Antibody side chains against an acidic face of a CarD-like/TRCF domain

A surface crowded with carboxylates is a hard thing to bind. Each acidic group is well solvated, and a binder that covers it must replace the lost water with hydrogen bonds or salt bridges while still finding nonpolar surface to rest against. Our target, a CarD-like/TRCF domain protein from Actinomycetes, poses this problem across a largely helical site that includes a short loop. The binder is an antibody Fv. All the structures and binding outcomes here come from computation, and none from measurement.

Target sequence: MAQGDLTVRVPAENAEYVGVRDVVGQEGLDKVFQVLRAPHTEEPTNWSRRYKANLEKLASGDVNKVAEVVRDLWRRDQERGLSAGEKRMLAKARQILVGELALAESTDDAKAETILDEVLAAAS

Starting Fv: VH: QVQLVQSGAEVKKPGASVKVSCKAFGYTFTHSPIHWVRQAPGQGLEWVGWISPYSGYTRYAQKFQGRVTMTRDTSISTAYMELSRLRSDDTAVYYCARMIYLIEDRSSSWGQGTMVTVSS VL: DIQMTQSPSSVSASVGDRVTIACQASQYINNHLNWYQQRPGKAPQLLIYAANKLKSGVPSRFSGSGSGTDFTLTINSLQPEDFATYYCQQDKTSVDTFGGGTKLEIK

Predicted structure:
Amino acid sequence: MAQGDLTVRVPAENAEYVGVRDVVGQEGLDKVFQVLRAPHTEEPTNWSRRYKANLEKLASGDVNKVAEVVRDLWRRDQERGLSAGEKRMLAKARQILVGELALAESTDDAKAETILDEVLAAAS
Amino acid sequence: QVQLVQSGAEVKKPGASVKVSCKAFGYTFTHSPIHWVRQAPGQGLEWVGWISPYSGYTRYAQKFQGRVTMTRDTSISTAYMELSRLRSDDTAVYYCARMIYLIEDRSSSWGQGTMVTVSS
Amino acid sequence: DIQMTQSPSSVSASVGDRVTIACQASQYINNHLNWYQQRPGKAPQLLIYAANKLKSGVPSRFSGSGSGTDFTLTINSLQPEDFATYYCQQDKTSVDTFGGGTKLEIK
């Protein structure tokens, strides 16, 4: 398994590139959904600044920041599409978030991904 | 209104394949999975699998692994289920369904069903 | 795959009766249990989700209870239109499973 690209969700094992160390509890899960549903978000207008801000969020170790990246890129993709770099970033961010949701819900990644997509679609 | 419209009835011989289509109306096709459920005459519901129209990812019931393929064409909002190496006990009505998992707004919408008859 | 066992397979009851249908999962599914009603010749319709939440428009005589592995659908004061087959379904994982169904016949 290559470091920093594809994640296998395991708590506390060498978790530097996942950005999230422990399984999110139910209260933390509710906060993640609140972030995903939040209406209208303010983004930097410059592509380079926006991309760098998203990279910093993914590196933060905060699942709520990962959820912000997923939400903002997903919504941008619906409206106008993403660059190749942004598509890769969204895929990575989704993988991290889906892993955390699956563990929090005691389900598999495929189910967690469908839940994520439904939450995003309902907010839009 | 959400509506799922399926292709017409099929009669097949054992060993053949069948491909059933399911066209979606009234919502954004890529935003929710399409499930396939079958029901043999006089029998209960049997889940076959689902596909994410967004990613193309699929999951199948163990019973159908290796015989079923689910695909989609997002340009025409259509999902497909293909079942190969048909047997007489595959005779059933095949439904596509949109199942929503959101807690506040749980819903399901079902196609009209497609009868597939497998006979010598 | 999680196995869902429904009982009884059929029940005959009179209008006004209280009917109870049981559903058991082969492993813990928390509250990820749905109930469907299927009238003859029709596609199934969702009645109850998350074990005990009534779908909008479903009469209050329907109720669901249970968690973990054991679940119950109850119909209070049975009406003629309740003649149908009822299915439980788990959606805890990405591989769904239906129970075998319970056919409700009105005497």

Antibody residues carry the prefix H: or L: for the heavy or light chain, and target residues carry none. Numbering is sequential along each chain and follows no antibody scheme. Each mutant is compared with its parent, the best design up to that point.

1. We begin in CDR-L3 with L:S94D, and computed binding goes down sharply. The parent's serine hydrogen-bonds to D108 in the target's loop through both backbone and side chain, and lies against A110 and K111. The mutant cannot be placed reliably on the target. A reasonable inference is that aspartate, lacking the hydroxyl donor, sets one negative charge against another.

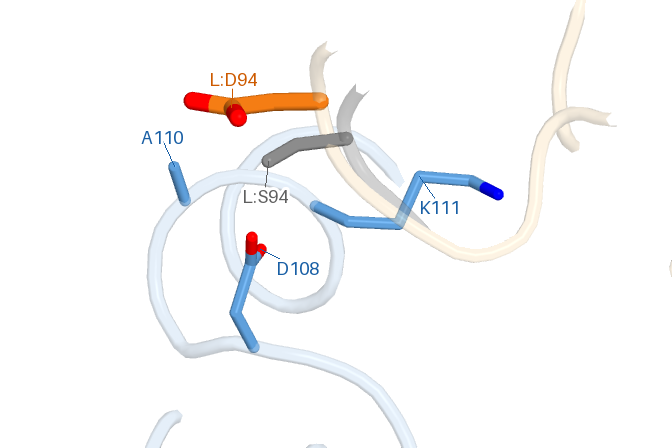
L:S94D near D108, A110 and K111, with the old side chain in gray, the new one in orange and target residues in blue. Throughout, dashed lines are the polar contacts of just the one model drawn; only those that persist from model to model count as bonds in the text.

2. L:S94K puts the opposite charge at the same position, and computed binding again goes far down. No dependable binding mode emerges to compare with the serine's bonds to D108. Charge repulsion alone cannot explain both mutants, so the small size and hydrogen-bonding geometry of serine probably matter.

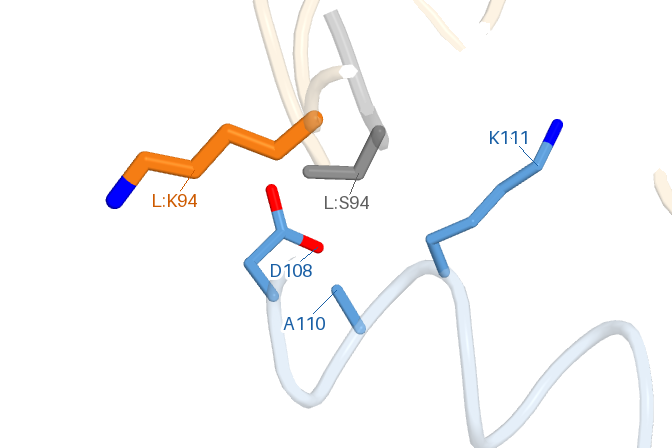
L:S94K laid onto the parent's pose, with D108, A110 and K111.

3. With L:D91F, also in CDR-L3, computed binding stays about level. Aspartate makes a backbone hydrogen bond to K111, which phenylalanine only grazes. Elsewhere, L:H32 and L:K92 gain hydrogen bonds to E105 and H:I103 meets V119, while H:L102 leaves E118 and V119 and H:E104 loses its salt bridge to R37. Gains and losses appear to cancel, and the parent stays.

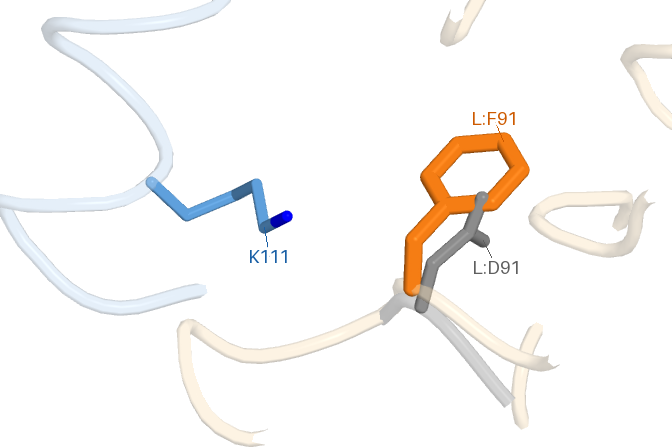
L:D91F beside the target's K111.

4. H:Y57T, in CDR-H2, sends computed binding up. Tyrosine rests against A110, whereas the shorter threonine hydrogen-bonds to the helical residue E113. H:S55 also gains a bond to E113, H:R59 takes over the contact with A110, and H:Y54 reaches W74. Small hydroxyl groups are good partners for a carboxylate, which plausibly contributes to the gain. This mutant becomes the parent.

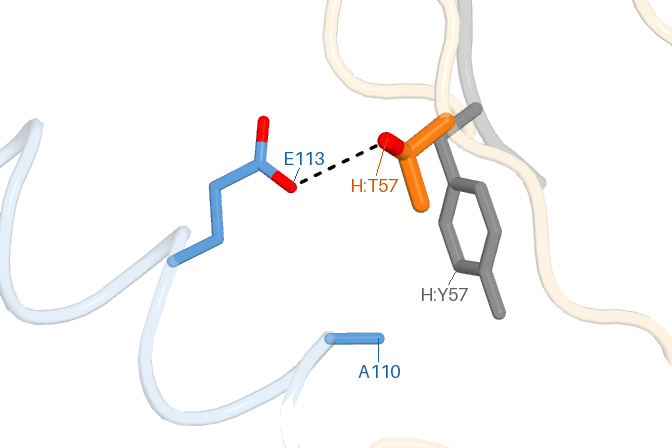
H:Y57T with the target's A110 and E113.

5. Computed binding is essentially unchanged by H:T30D in CDR-H1. Neither threonine nor aspartate keeps a lasting contact with the target, so the added charge has no evident partner. A hydrogen bond from L:K92 to the E105 backbone disappears at no apparent cost. The mutation is not kept.

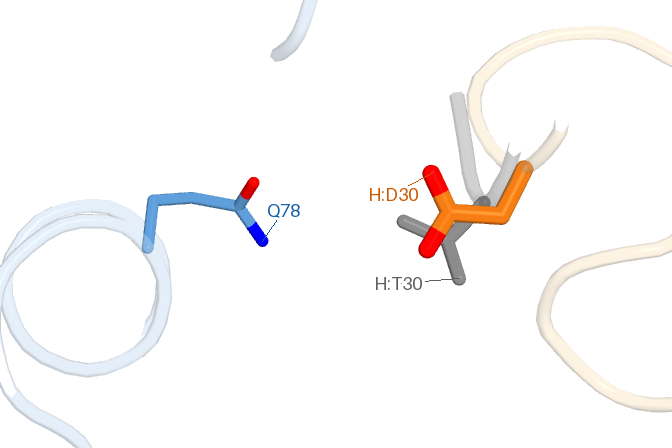
H:T30D and the target's Q78.

6. H:Y54S removes an aromatic ring from CDR-H2, and computed binding holds steady. Tyrosine lies against W74 and R94, while serine merely brushes D117. H:H31 loses its contacts with W74 and Q78, and H:S55 its bond to E113, although H:Y101 gains packing against I115. The contacts do not explain why these losses cost so little. The parent keeps its tyrosine.

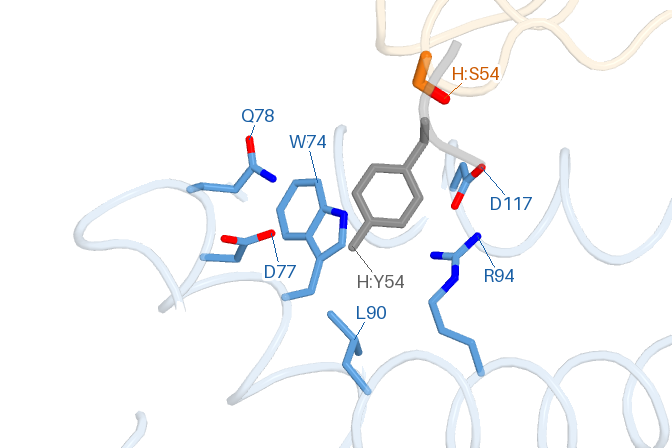
H:Y54S among W74, D77, Q78, L90, R94 and D117.

7. In CDR-H3, H:I100R leaves computed binding about where it was. Isoleucine sits at the edge of contact with E118, and so does arginine, which forms no salt bridge. Hydrogen bonds from H:H31 to Q78 and from L:K92 to E105 drop out. Notice that placing a cation near a carboxylate does not guarantee an ion pair. The parent stands.

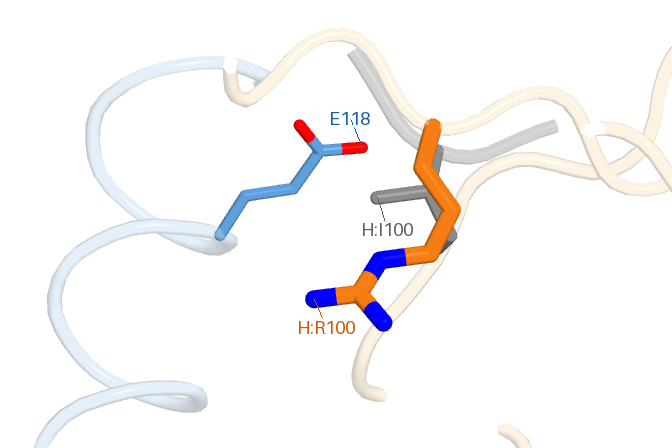
H:I100R next to the target's E118.

8. L:K92Q, in CDR-L3, makes no appreciable difference to computed binding. Lysine hydrogen-bonds to the backbones of E105 and S106, and its own backbone bonds to T107. Glutamine preserves the S106 and T107 bonds, suggesting that a neutral donor serves this loop about as well as a charged one. Lysine is retained.

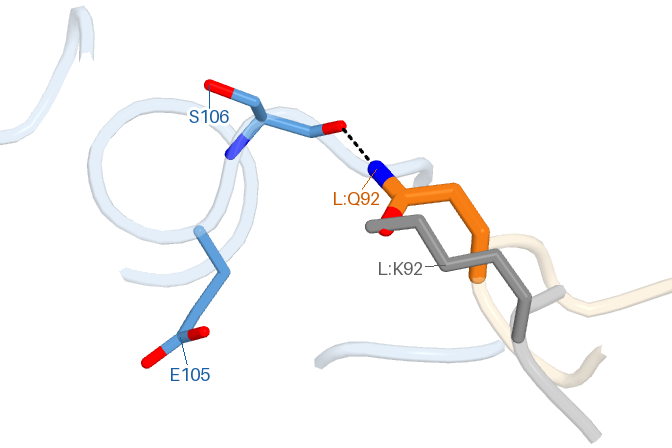
L:K92Q with the target's E105 and S106.

9. Next comes H:Y101M in CDR-H3, and computed binding goes up. Tyrosine leans on K111 and E118 and makes a backbone hydrogen bond to E118, yet methionine only skims E118 in this model. The contacts therefore do not account for the gain, though a flexible, unbranched side chain may be easier to fit against the helix. This mutant is the new parent.

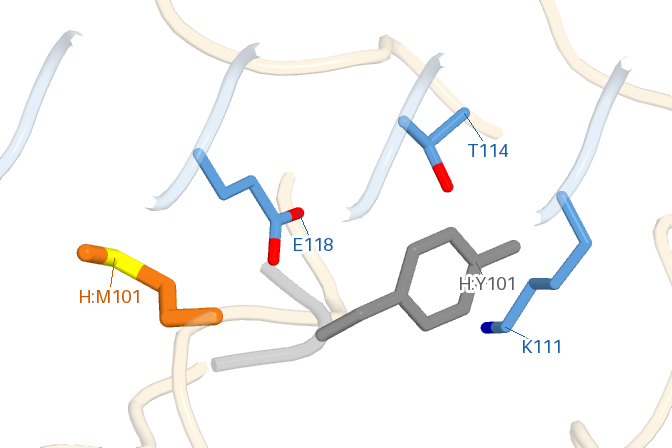
H:Y101M alongside K111, T114 and E118.

10. Computed binding goes down with H:Y54V. The ring's packing against W74 and R94 gives way to a marginal contact with D117. H:S55 and H:T57 lose their bonds to E113, and L:K92 its bond to E105, while L:D91 gains a salt bridge to K111. Serine was tolerated here, so loss of the ring is an incomplete explanation. Valine's branched, nonpolar shape or the different parent may matter too. Tyrosine stays.

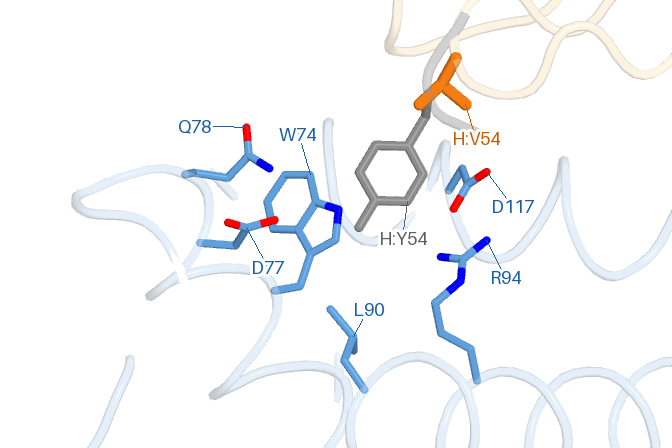
H:Y54V with W74, R94, D117 and neighbouring target residues.

11. H:I100L swaps one isomer for another, with little effect on computed binding. Leucine settles against E118, which isoleucine hardly reaches, but H:L102 loses its contact with V119. This looks like an even trade of packing within CDR-H3, and the mutation is not carried forward.

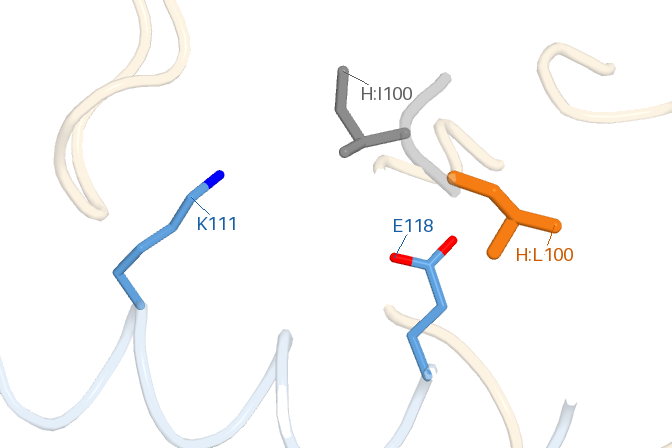
H:I100L near the target's K111 and E118.

12. On making L:S94E, we see computed binding go down steeply. In place of the serine's bonds to D108 and its fit against A110 and K111, there is no trustworthy model of the complex. Glutamate reaches further than aspartate, but it too lacks a donor for D108 and adds charge and bulk. The parent is unchanged.

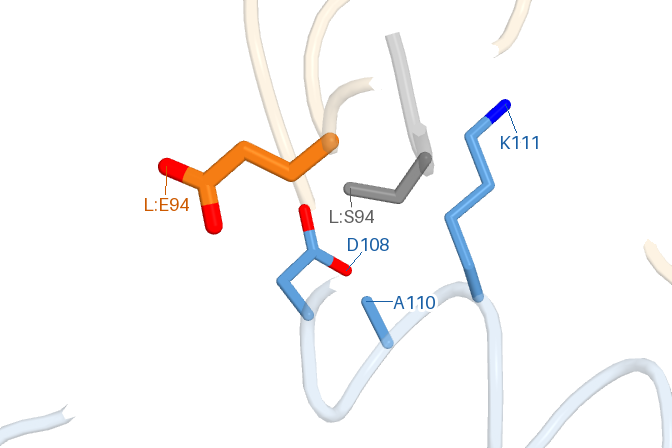
L:S94E with the target's D108, A110 and K111.

13. L:S94K, now in the parent carrying H:Y57T and H:Y101M, takes computed binding far down. This time there is a pose to inspect: lysine lies against D108 but makes none of the serine's hydrogen bonds. H:Y54 leaves W74, and the bonds from H:T57 to E113 and L:K92 to E105 break. New salt bridges from H:R59 to D108 and D109, and packing of H:I100 against E118, evidently do not compensate. Serine remains.

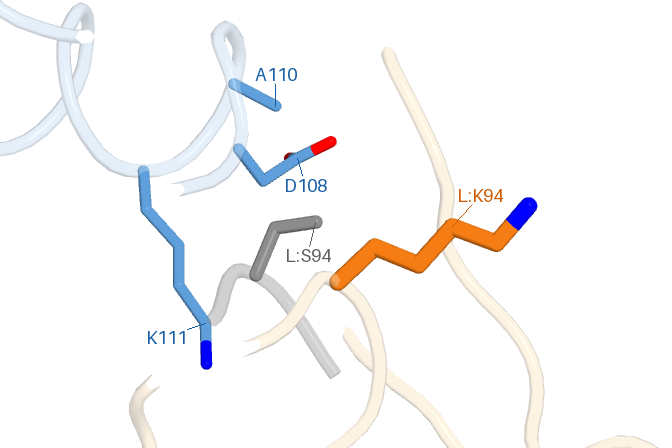
L:S94K beside D108, A110 and K111.

14. One position along CDR-L3, L:V95P brings computed binding up. Neither valine nor proline touches the target consistently, so the effect is presumably indirect. H:W50 gains packing against E113 and a hydrogen bond to T114, and H:S52 bonds to E113. Meanwhile L:D91 loses its backbone bond to K111, and L:S94 comes away from A110 and K111. Proline restricts the backbone and may shape the loop so that the heavy chain seats better. The mutant becomes the parent.

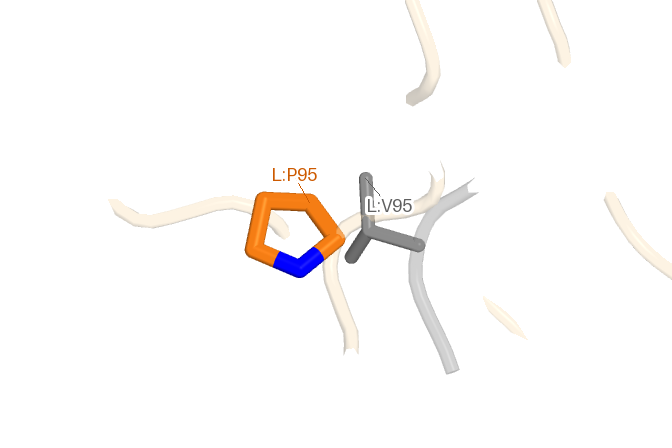
L:V95P, with no target residue close enough to be drawn.

15. Computed binding scarcely moves with L:T93N. Threonine rests against T107 in the target's loop, and asparagine hydrogen-bonds to it instead. A new hydrogen bond must repay the cost of stripping water from both partners, which may be why the exchange is neutral. The parent keeps threonine.

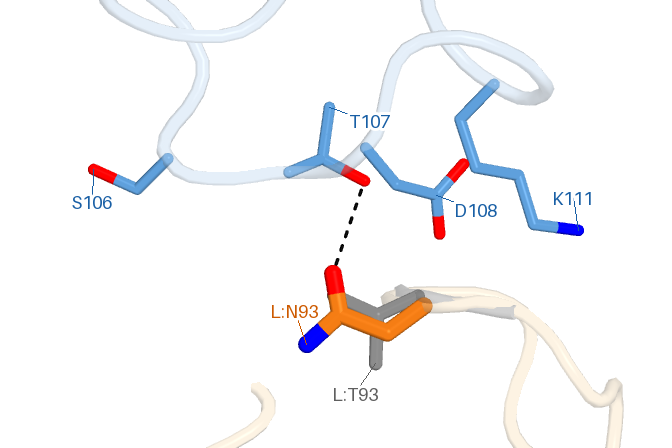
L:T93N among S106, T107, D108 and K111.

16. When H:Y54V is made in the parent that includes L:V95P, computed binding goes down by a wide margin. Tyrosine now nestles among W74, D77, L90 and R94 and hydrogen-bonds to D77, whereas valine keeps only the R94 contact. The penalty probably exceeds that in mutant 10 because tyrosine does more in this parent, a reminder that a mutation's cost depends on its background. The parent is kept.

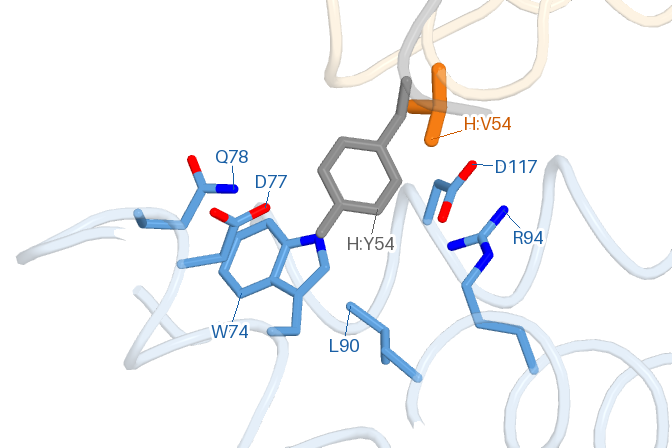
H:Y54V with W74, D77, Q78, L90, R94 and D117.

The best design overall carries H:Y57T, H:Y101M and L:V95P. Its computed binding is far above that of the starting Fv, and its interface is predicted with confidence.

Final Fv: VH: QVQLVQSGAEVKKPGASVKVSCKAFGYTFTHSPIHWVRQAPGQGLEWVGWISPYSGTTRYAQKFQGRVTMTRDTSISTAYMELSRLRSDDTAVYYCARMIMLIEDRSSSWGQGTMVTVSS VL: DIQMTQSPSSVSASVGDRVTIACQASQYINNHLNWYQQRPGKAPQLLIYAANKLKSGVPSRFSGSGSGTDFTLTINSLQPEDFATYYCQQDKTSPDTFGGGTKLEIK

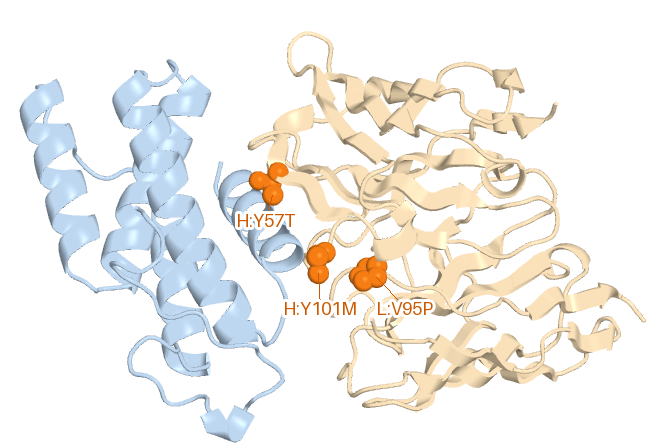
The whole final complex, with the target in pale blue, the binder in pale orange and the side chains that differ from the start as orange spheres.

What, then, does this target want from a binder? At its loop, the predictions favor a small hydroxyl side chain at L:S94, bonded to D108. Avoid aspartate, glutamate and lysine there. The neighbouring L:K92 and L:T93 each tolerate a neutral amide, proline at L:95 appears to help indirectly, and L:D96 pairs with K111 in the final model.

Along the acidic helix, the predictions favor neutral donors and nonpolar packing. H:S52 and H:S55 bond to E113, while H:W50 covers A110 and E113 and bonds to T114, although none of these binder positions was mutated. Threonine is preferred to tyrosine at H:57, even though its own bond to E113 is absent from the final model. Methionine is preferred at H:101, where it ends up against K111 and T114, and both it and H:L102 hold E118 through their backbones. Adding charge at H:30 or H:100 brings no predicted benefit.

At the patch formed by W74, D77, L90 and R94, the predictions favor keeping H:Y54, with a ring for packing and a hydroxyl for D77. Serine is tolerated there in an earlier parent, but valine lowers computed binding in both backgrounds tried and is best avoided.